Biochemist: The target is a bacterial DUF7831 domain-containing protein.

Target sequence: MERIITEEYLIENPTHIFVFGDNLLRKGKKGASELRDLPNVLGFITKKYPNYKDSSYYHPEEYKTVFENEFDMLTAMIQVKHDNIFLISKLGSGLANKYGIWEKIICNRLKELIEVDNVEFLFDFEN

Starting minibinder: SILLEYLEELFEILSDGNGLKLAMDVFEIIIKARSGSSNKELIKSLEKLSKKVKKEKKKHPDNTTYKKALKLIKKIIKYLKKQ

Structure prediction before any mutation:
């Protein structure tokens, strides 16, 4: 079950940082990205464009480098901002998972963060 | 490397405030530097970042973070021009 983060929650908890799946243009406000303009949100690239065309979704082979750059940025932020709590949504699990990037790339790398003090997962890993 | 140490310091400075988006911009410059982008391209990116930091400084005149960031950006550009 995935926990839903609201605008009210983020306003009331300014030291919590919501991490949501985003596109290369960092545009659109459908779903979790509706919170995009708040100061305590962080986009993590999981798709190319903010539309529903097949060309907007990454195949795993082309996503690997994009993911590693995003994961490096996320982990660097987590390390620097140790007084903030990073609320990580199930990145790449919805439409962005058209070609299986969650199972092949994202899931196992996010599991590396399970023991990190200032990280909270808004979902359950396969259990 | 000296360049990456400067960029990491800039990242930390801009991460401290409510400047997550500016910190993301710095990290993209770090990626370019790691990937072997030319000094000319890095300077271009830093000048673009400097404009964004100046805009945030105007919005938050009491926040010393942006002044510190601008000083460091200038130092990094000077370093890159000497290479």
């Amino acid at each position: 079950m995935e926990r839903i983060i609201t605008e009210e929650y983020l306003i009331e908890n300014p030291t919590h940082i919501f991490v949501f799946g985003d596109n290369l243009l960092r545009k659109g406000k459908k779903g979790a990205s509706e919170l995009r303009d708040l100061p305590n949100v962080l986009g993590f690239i999981t798709k190319k464009y903010p539309n529903y065309k097949d060309s907007s979704y990454y195949h795993p082979e082309e996503y690997k480098t994009v993911f590693e750059n995003e994961f490096d940025m996320l982990t660097a932020m987590i390390q620097v901002k140790h007084d903030n709590i990073f609320l990580i949504s199930k990145l790449g699990s919805g439409l962005a998972n058209k070609y299986g990037i969650w199972e092949k790339i994202i899931c196992n790398r996010l599991k590396e963060l399970i023991e990190v003090d200032n990280v909270e997962f808004l979902f359950d890993f396969e259990n | 490397s000296i360049l990456l140490e400067y960029l990491e310091e800039l990242f930390e400075i801009l991460s401290d405030g409510n400047g997550l988006k500016l910190a993301m911009d710095v990290f993209e410059i770090i990626i370019k530097a790691r990937s072997g982008s030319s000094n000319k391209e890095l300077i271009k990116s830093l000048e673009k970042l400097s404009k964004k930091v100046k805009k945030e400084k105007k919005k938050h005149p009491d926040n010393t973070t942006y002044k510190k960031a601008l000083k460091l950006i200038k130092k990094i550009i000077k370093y890159l021009k000497k290479q």

Structural biologist: All structures and binding outcomes here are computed, not measured.

Biochemist: Say whether K40E in the binder is predicted to hurt or help binding.

Structural biologist: Neither, so the starting design remains the baseline. This position in helix 3 has no steady contact with the target as lysine or glutamate, which probably explains why reversing its charge matters so little.

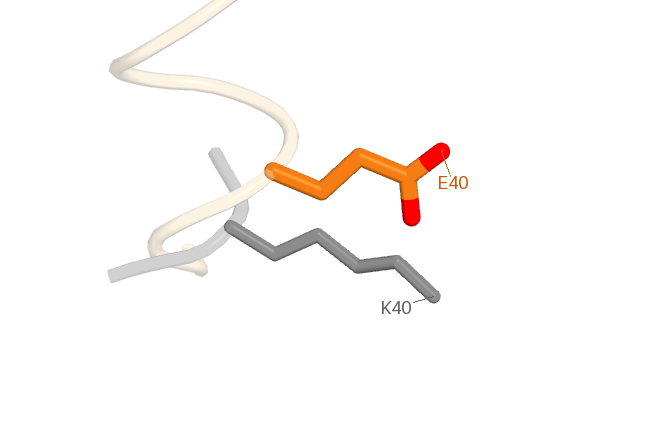
K40E is shown with the old side chain gray and the new one orange, with no target residues, otherwise blue, close enough to draw. These views use one predicted model apiece and draw its polar contacts as dashes; the text goes by what most predictions agree on, which may be fewer bonds.

Biochemist: Is the M24Q variant predicted to bind worse than the baseline?

Structural biologist: No, better, and it becomes the baseline. In binder helix 2, methionine packs against the target's R26, L42 and M73. Glutamine gives up L42 but hydrogen-bonds to the backbone of target G43. It probably helps by offering similar reach with a polar tip that can pair with the main chain.

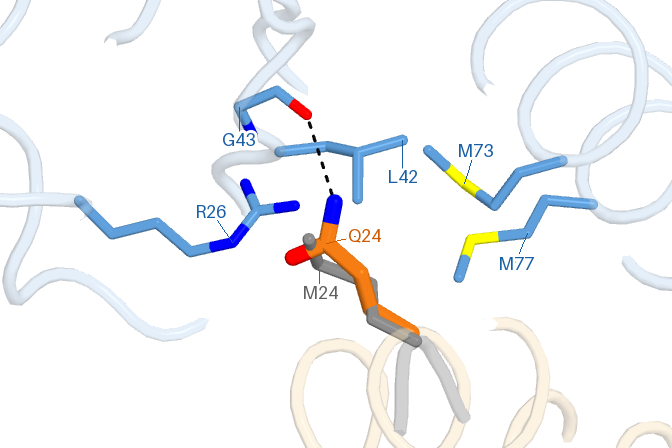
M24Q is shown with target R26, L42, G43, M73 and M77.

Biochemist: How does I31V compare with that baseline in predicted affinity?

Structural biologist: It matches closely and is not kept. Both residues pack against target N69 from helix 2, so isoleucine's extra carbon seems dispensable.

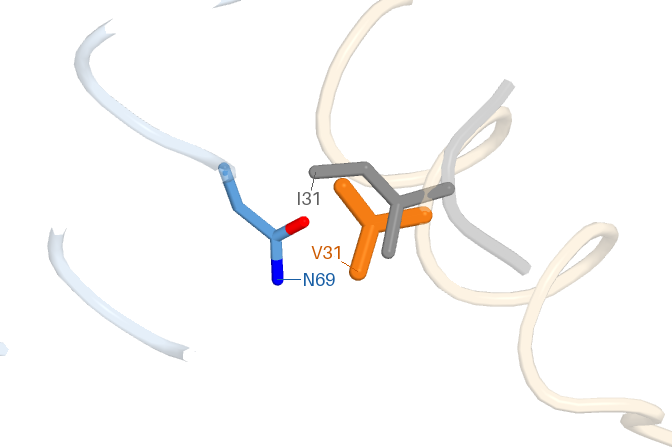
I31V is shown with target N69.

Biochemist: Does L20D strengthen the binder's modelled hold on the target?

Structural biologist: No, it gets far weaker, and leucine stays. L20, in the loop between binder helices 1 and 2, lies against the target's hydrophobic I17, L42 and M77. With aspartate, the binder cannot be placed reliably, so its contacts are unknown. Stripping water from a charge to set it on that patch would likely be costly.

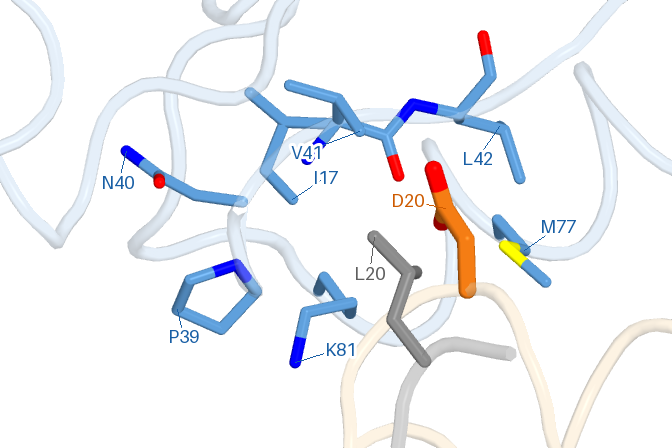
L20D, laid onto the earlier design's pose, is shown with target I17, P39, N40, V41, L42, M77 and K81.

Biochemist: Is L20Q expected to help or hurt?

Structural biologist: It hurts the prediction badly and is dropped. Glutamine keeps target M77 and hydrogen-bonds to the backbone of P39, but loses I17 and L42. Binder R34 also loses its salt bridge to target D72. A hydrogen bond apparently cannot replace leucine's nonpolar packing here.

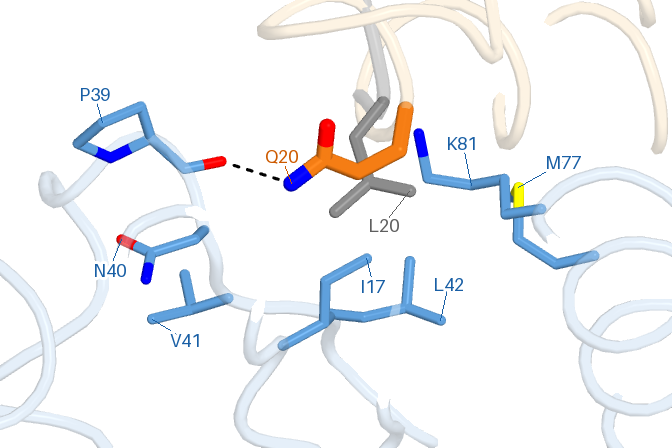
L20Q is shown with target I17, P39, N40, V41, L42, M77 and K81.

Biochemist: Does A23W bind worse than the baseline in the model?

Structural biologist: Yes, far worse, so alanine stays. From helix 2, alanine only grazes target M77, whereas tryptophan packs on M77, V80 and K81. But binder F11 loses target M77, binder L20 loses target L42, and R34's bridge to the target breaks. The large ring seems to displace its neighbors' contacts.

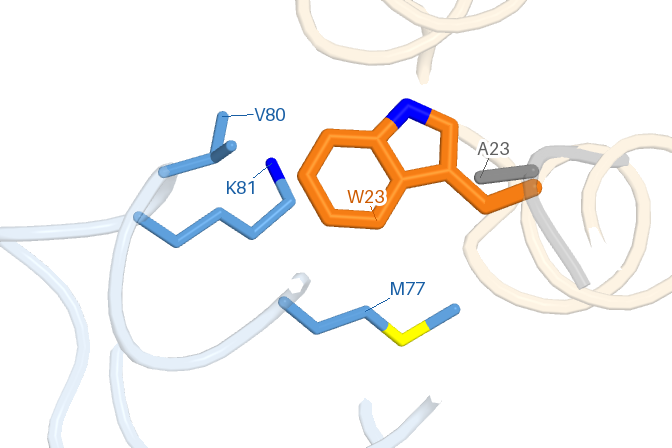
A23W is shown with target M77, V80 and K81.

Biochemist: Where does R34Y stand against the baseline in predicted affinity?

Structural biologist: It falls short and is discarded. Arginine in helix 2 forms that salt bridge with target D72, while uncharged tyrosine finds no lasting contact. Losing the charge pair is the likely cause.

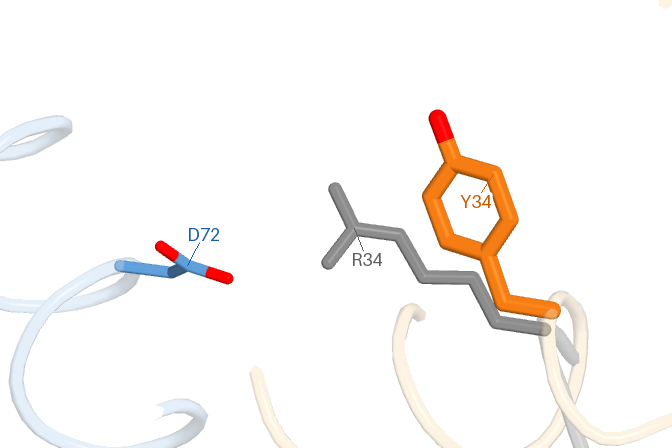
R34Y is shown with target D72.

Biochemist: Does S15A tighten predicted binding?

Structural biologist: Yes, and the swap is carried forward. In helix 1, serine packs on target V80 and K81, with a backbone hydrogen bond to K81. Alanine retains V80 and that bond, though not the K81 packing, while binder A23 settles against target M77. The hydroxyl appears unnecessary, and alanine may better suit both the helix and the nonpolar valine.

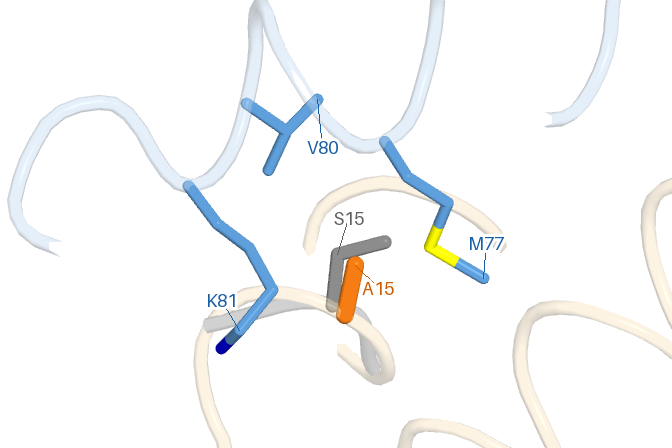
S15A is shown with target M77, V80 and K81.

Biochemist: Say whether the next step, K21L, helps or hurts in the model.

Structural biologist: It helps, giving a new baseline. This lysine in helix 2 hydrogen-bonds to the backbone of target R36 and L38, whereas leucine merely brushes target R26. Elsewhere, binder E12 gains packing on target V80, binder A15 shifts from V80 to K81, and binder D16 forms a salt bridge with K81, although binder Q24 loses R26. The benefit may come from helix 1 seating differently, since leucine itself touches so little.

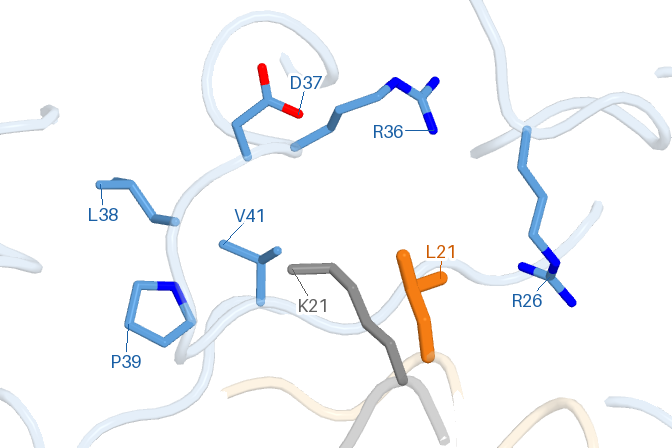
K21L is shown with target R26, R36, D37, L38, P39 and V41.

Biochemist: Is L20Y a worse predicted binder than this baseline?

Structural biologist: Yes, so it is set aside. Leucine now contacts target I17, L42, M77 and K81. Tyrosine keeps these and adds N40 and V41, but binder A15 loses its packing on K81. Together with aspartate and glutamine, this suggests the site prefers a nonpolar side chain of about leucine's size.

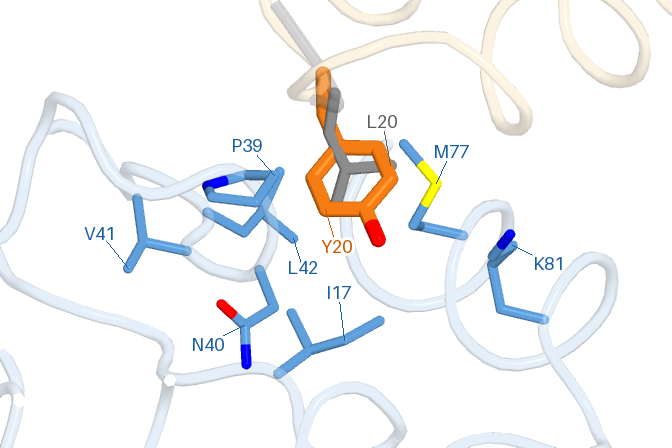
L20Y is shown with target I17, P39, N40, V41, L42, M77 and K81.

Biochemist: How does the computed affinity of E28A compare?

Structural biologist: It is about level, and the baseline stands. Glutamate in helix 2 forms a salt bridge with target R26, and alanine makes no steady contact. The contacts don't explain why this bridge is expendable when R34's seems to matter.

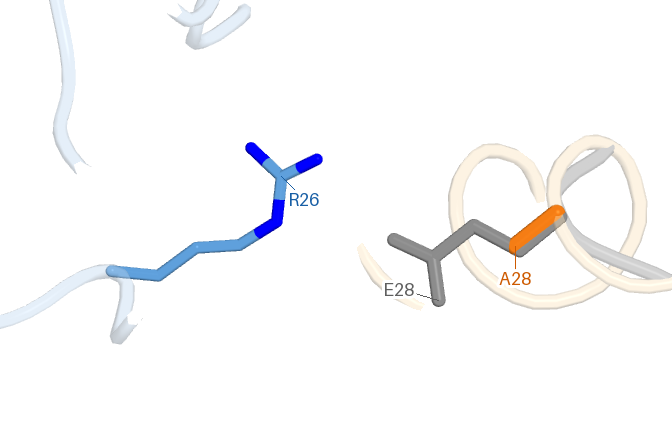
E28A is shown with target R26.

Biochemist: Does F11W give a stronger predicted grip?

Structural biologist: No, a much weaker one, so phenylalanine stays. Both rings pack from helix 1 onto the target's helical A76, M77 and V80. With tryptophan, however, binder E12 loses target V80, A15 loses its packing on target K81, and D16 loses its salt bridge. The bigger ring may prop this part of the helix away.

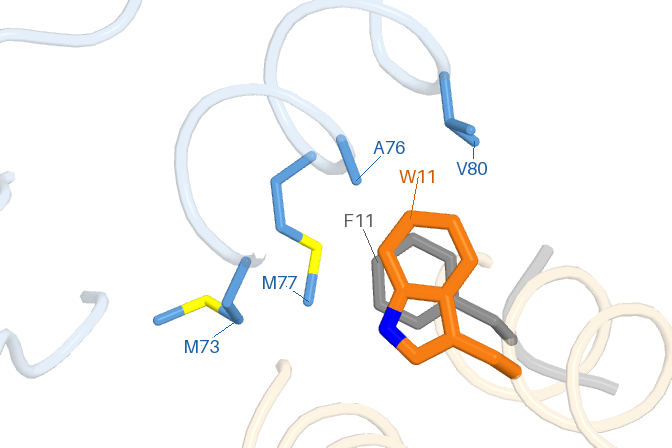
F11W is shown with target M73, A76, M77 and V80.

Biochemist: Would E12P hurt or help predicted binding?

Structural biologist: Neither, and it is not adopted. Proline packs on target V80, as glutamate does. Proline often disrupts helices, so this apparent tolerance within helix 1 says little about how well the binder would fold.

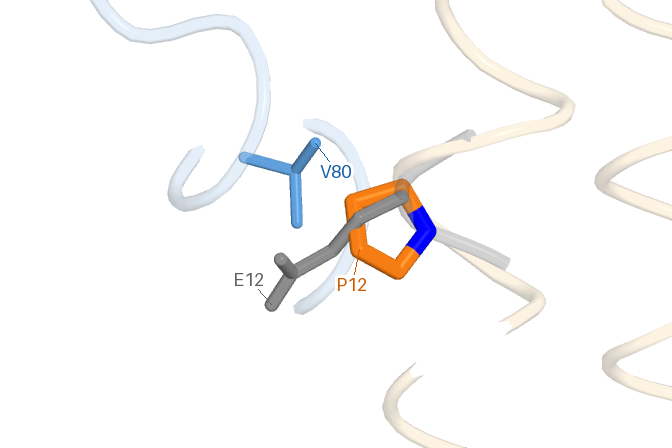
E12P is shown with target V80.

Biochemist: Is F27L modelled as worse than the baseline?

Structural biologist: Yes, much worse, and it is dropped. Phenylalanine in helix 2 covers target D72, M73 and A76, and leucine loses D72. Binder I31 picks up target M73, but binder F11, E12 and A15 lose packing on target A76, V80 and K81, respectively. The broad ring probably helps position both binder helices.

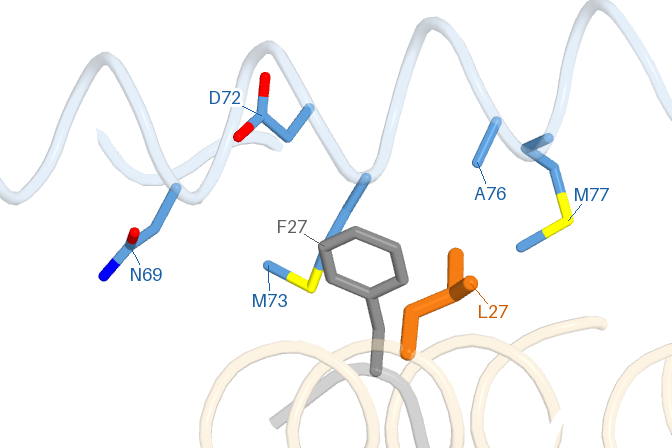
F27L is shown with target N69, D72, M73, A76 and M77.

Biochemist: How does A23L compare in expected affinity?

Structural biologist: It falls far short, so alanine remains. Alanine lightly touches target M77, and leucine only skims M77 and K81. Binder A15 moves from packing on K81 to V80, binder E12 loses V80, and D16's bridge to K81 disappears. As with tryptophan, added bulk seems to disturb the surrounding fit.

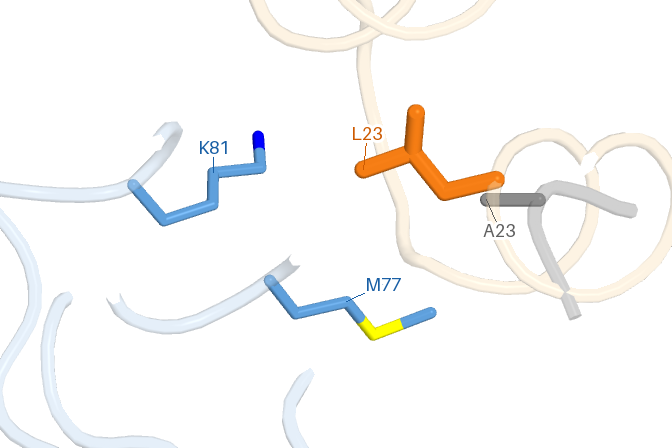
A23L is shown with target M77 and K81.

Biochemist: Does Q24S strengthen binding in the prediction?

Structural biologist: No, it weakens it, and glutamine stays. In this baseline, glutamine packs on target L42 and M73 and bonds to the G43 backbone. Serine loses that bond and only brushes L42, M73 and M77. Polarity apparently needs sufficient length here.

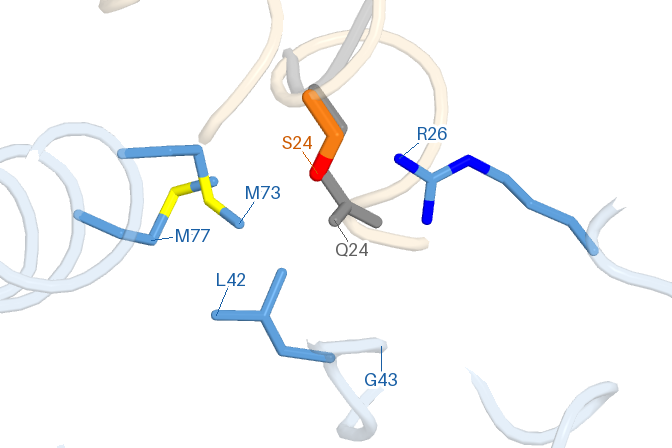
Q24S is shown with target R26, L42, G43, M73 and M77.

Biochemist: Say whether E12K is predicted to help or hurt.

Structural biologist: Neither, so the baseline is unchanged. Lysine packs on target V80 just as glutamate and proline do, suggesting that this contact cares little about charge.

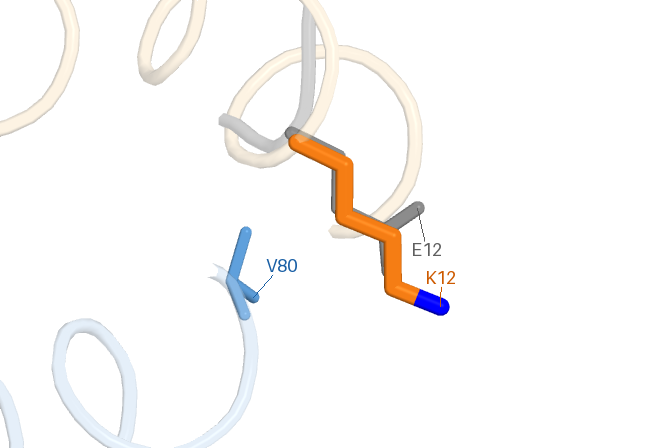
E12K is shown with target V80.

Biochemist: Which design comes out best overall?

Structural biologist: The one carrying S15A/K21L/M24Q. It is predicted to bind far better than the starting design, with a confidently modelled interface.

Its sequence is: SILLEYLEELFEILADGNGLLLAQDVFEIIIKARSGSSNKELIKSLEKLSKKVKKEKKKHPDNTTYKKALKLIKKIIKYLKKQ

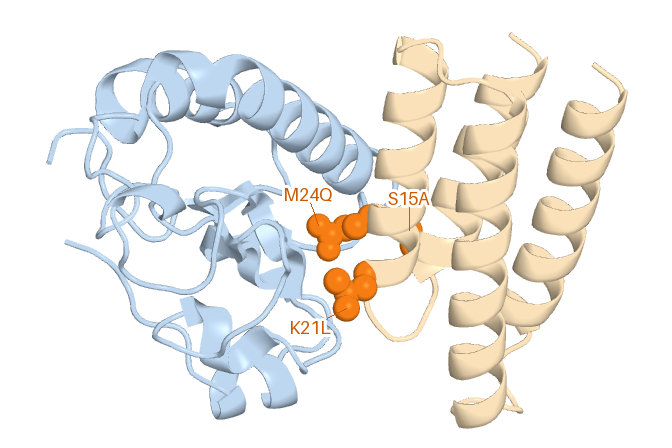
The final complex is shown with the target pale blue, the binder pale orange and the side chains that differ from the start as orange spheres.

Biochemist: What does this target want from a binder?

Structural biologist: The predictions favor closely fitted nonpolar packing. Binder F11 and F27 cover the target helix from D72 to V80, while binder L20 meets target I17, L42, M77 and K81. Alanine suits binder positions 15 and 23, and leucine is preferred to lysine at 21, perhaps indirectly.

Around that packing, they favor binder Q24 reaching the target's G43 backbone and binder R34 pairing with target D72. Binder D16 also pairs with target K81, though no swap tests it alone. Binder positions 12, 28, 31 and 40 tolerate the changes tried.

The predictions argue against charged, polar or bulky residues at binder position 20, extra bulk at 11 or 23, a smaller side chain at 27 or 24, and losing the positive charge at 34. Added contacts at one position can come at the expense of the fit around it.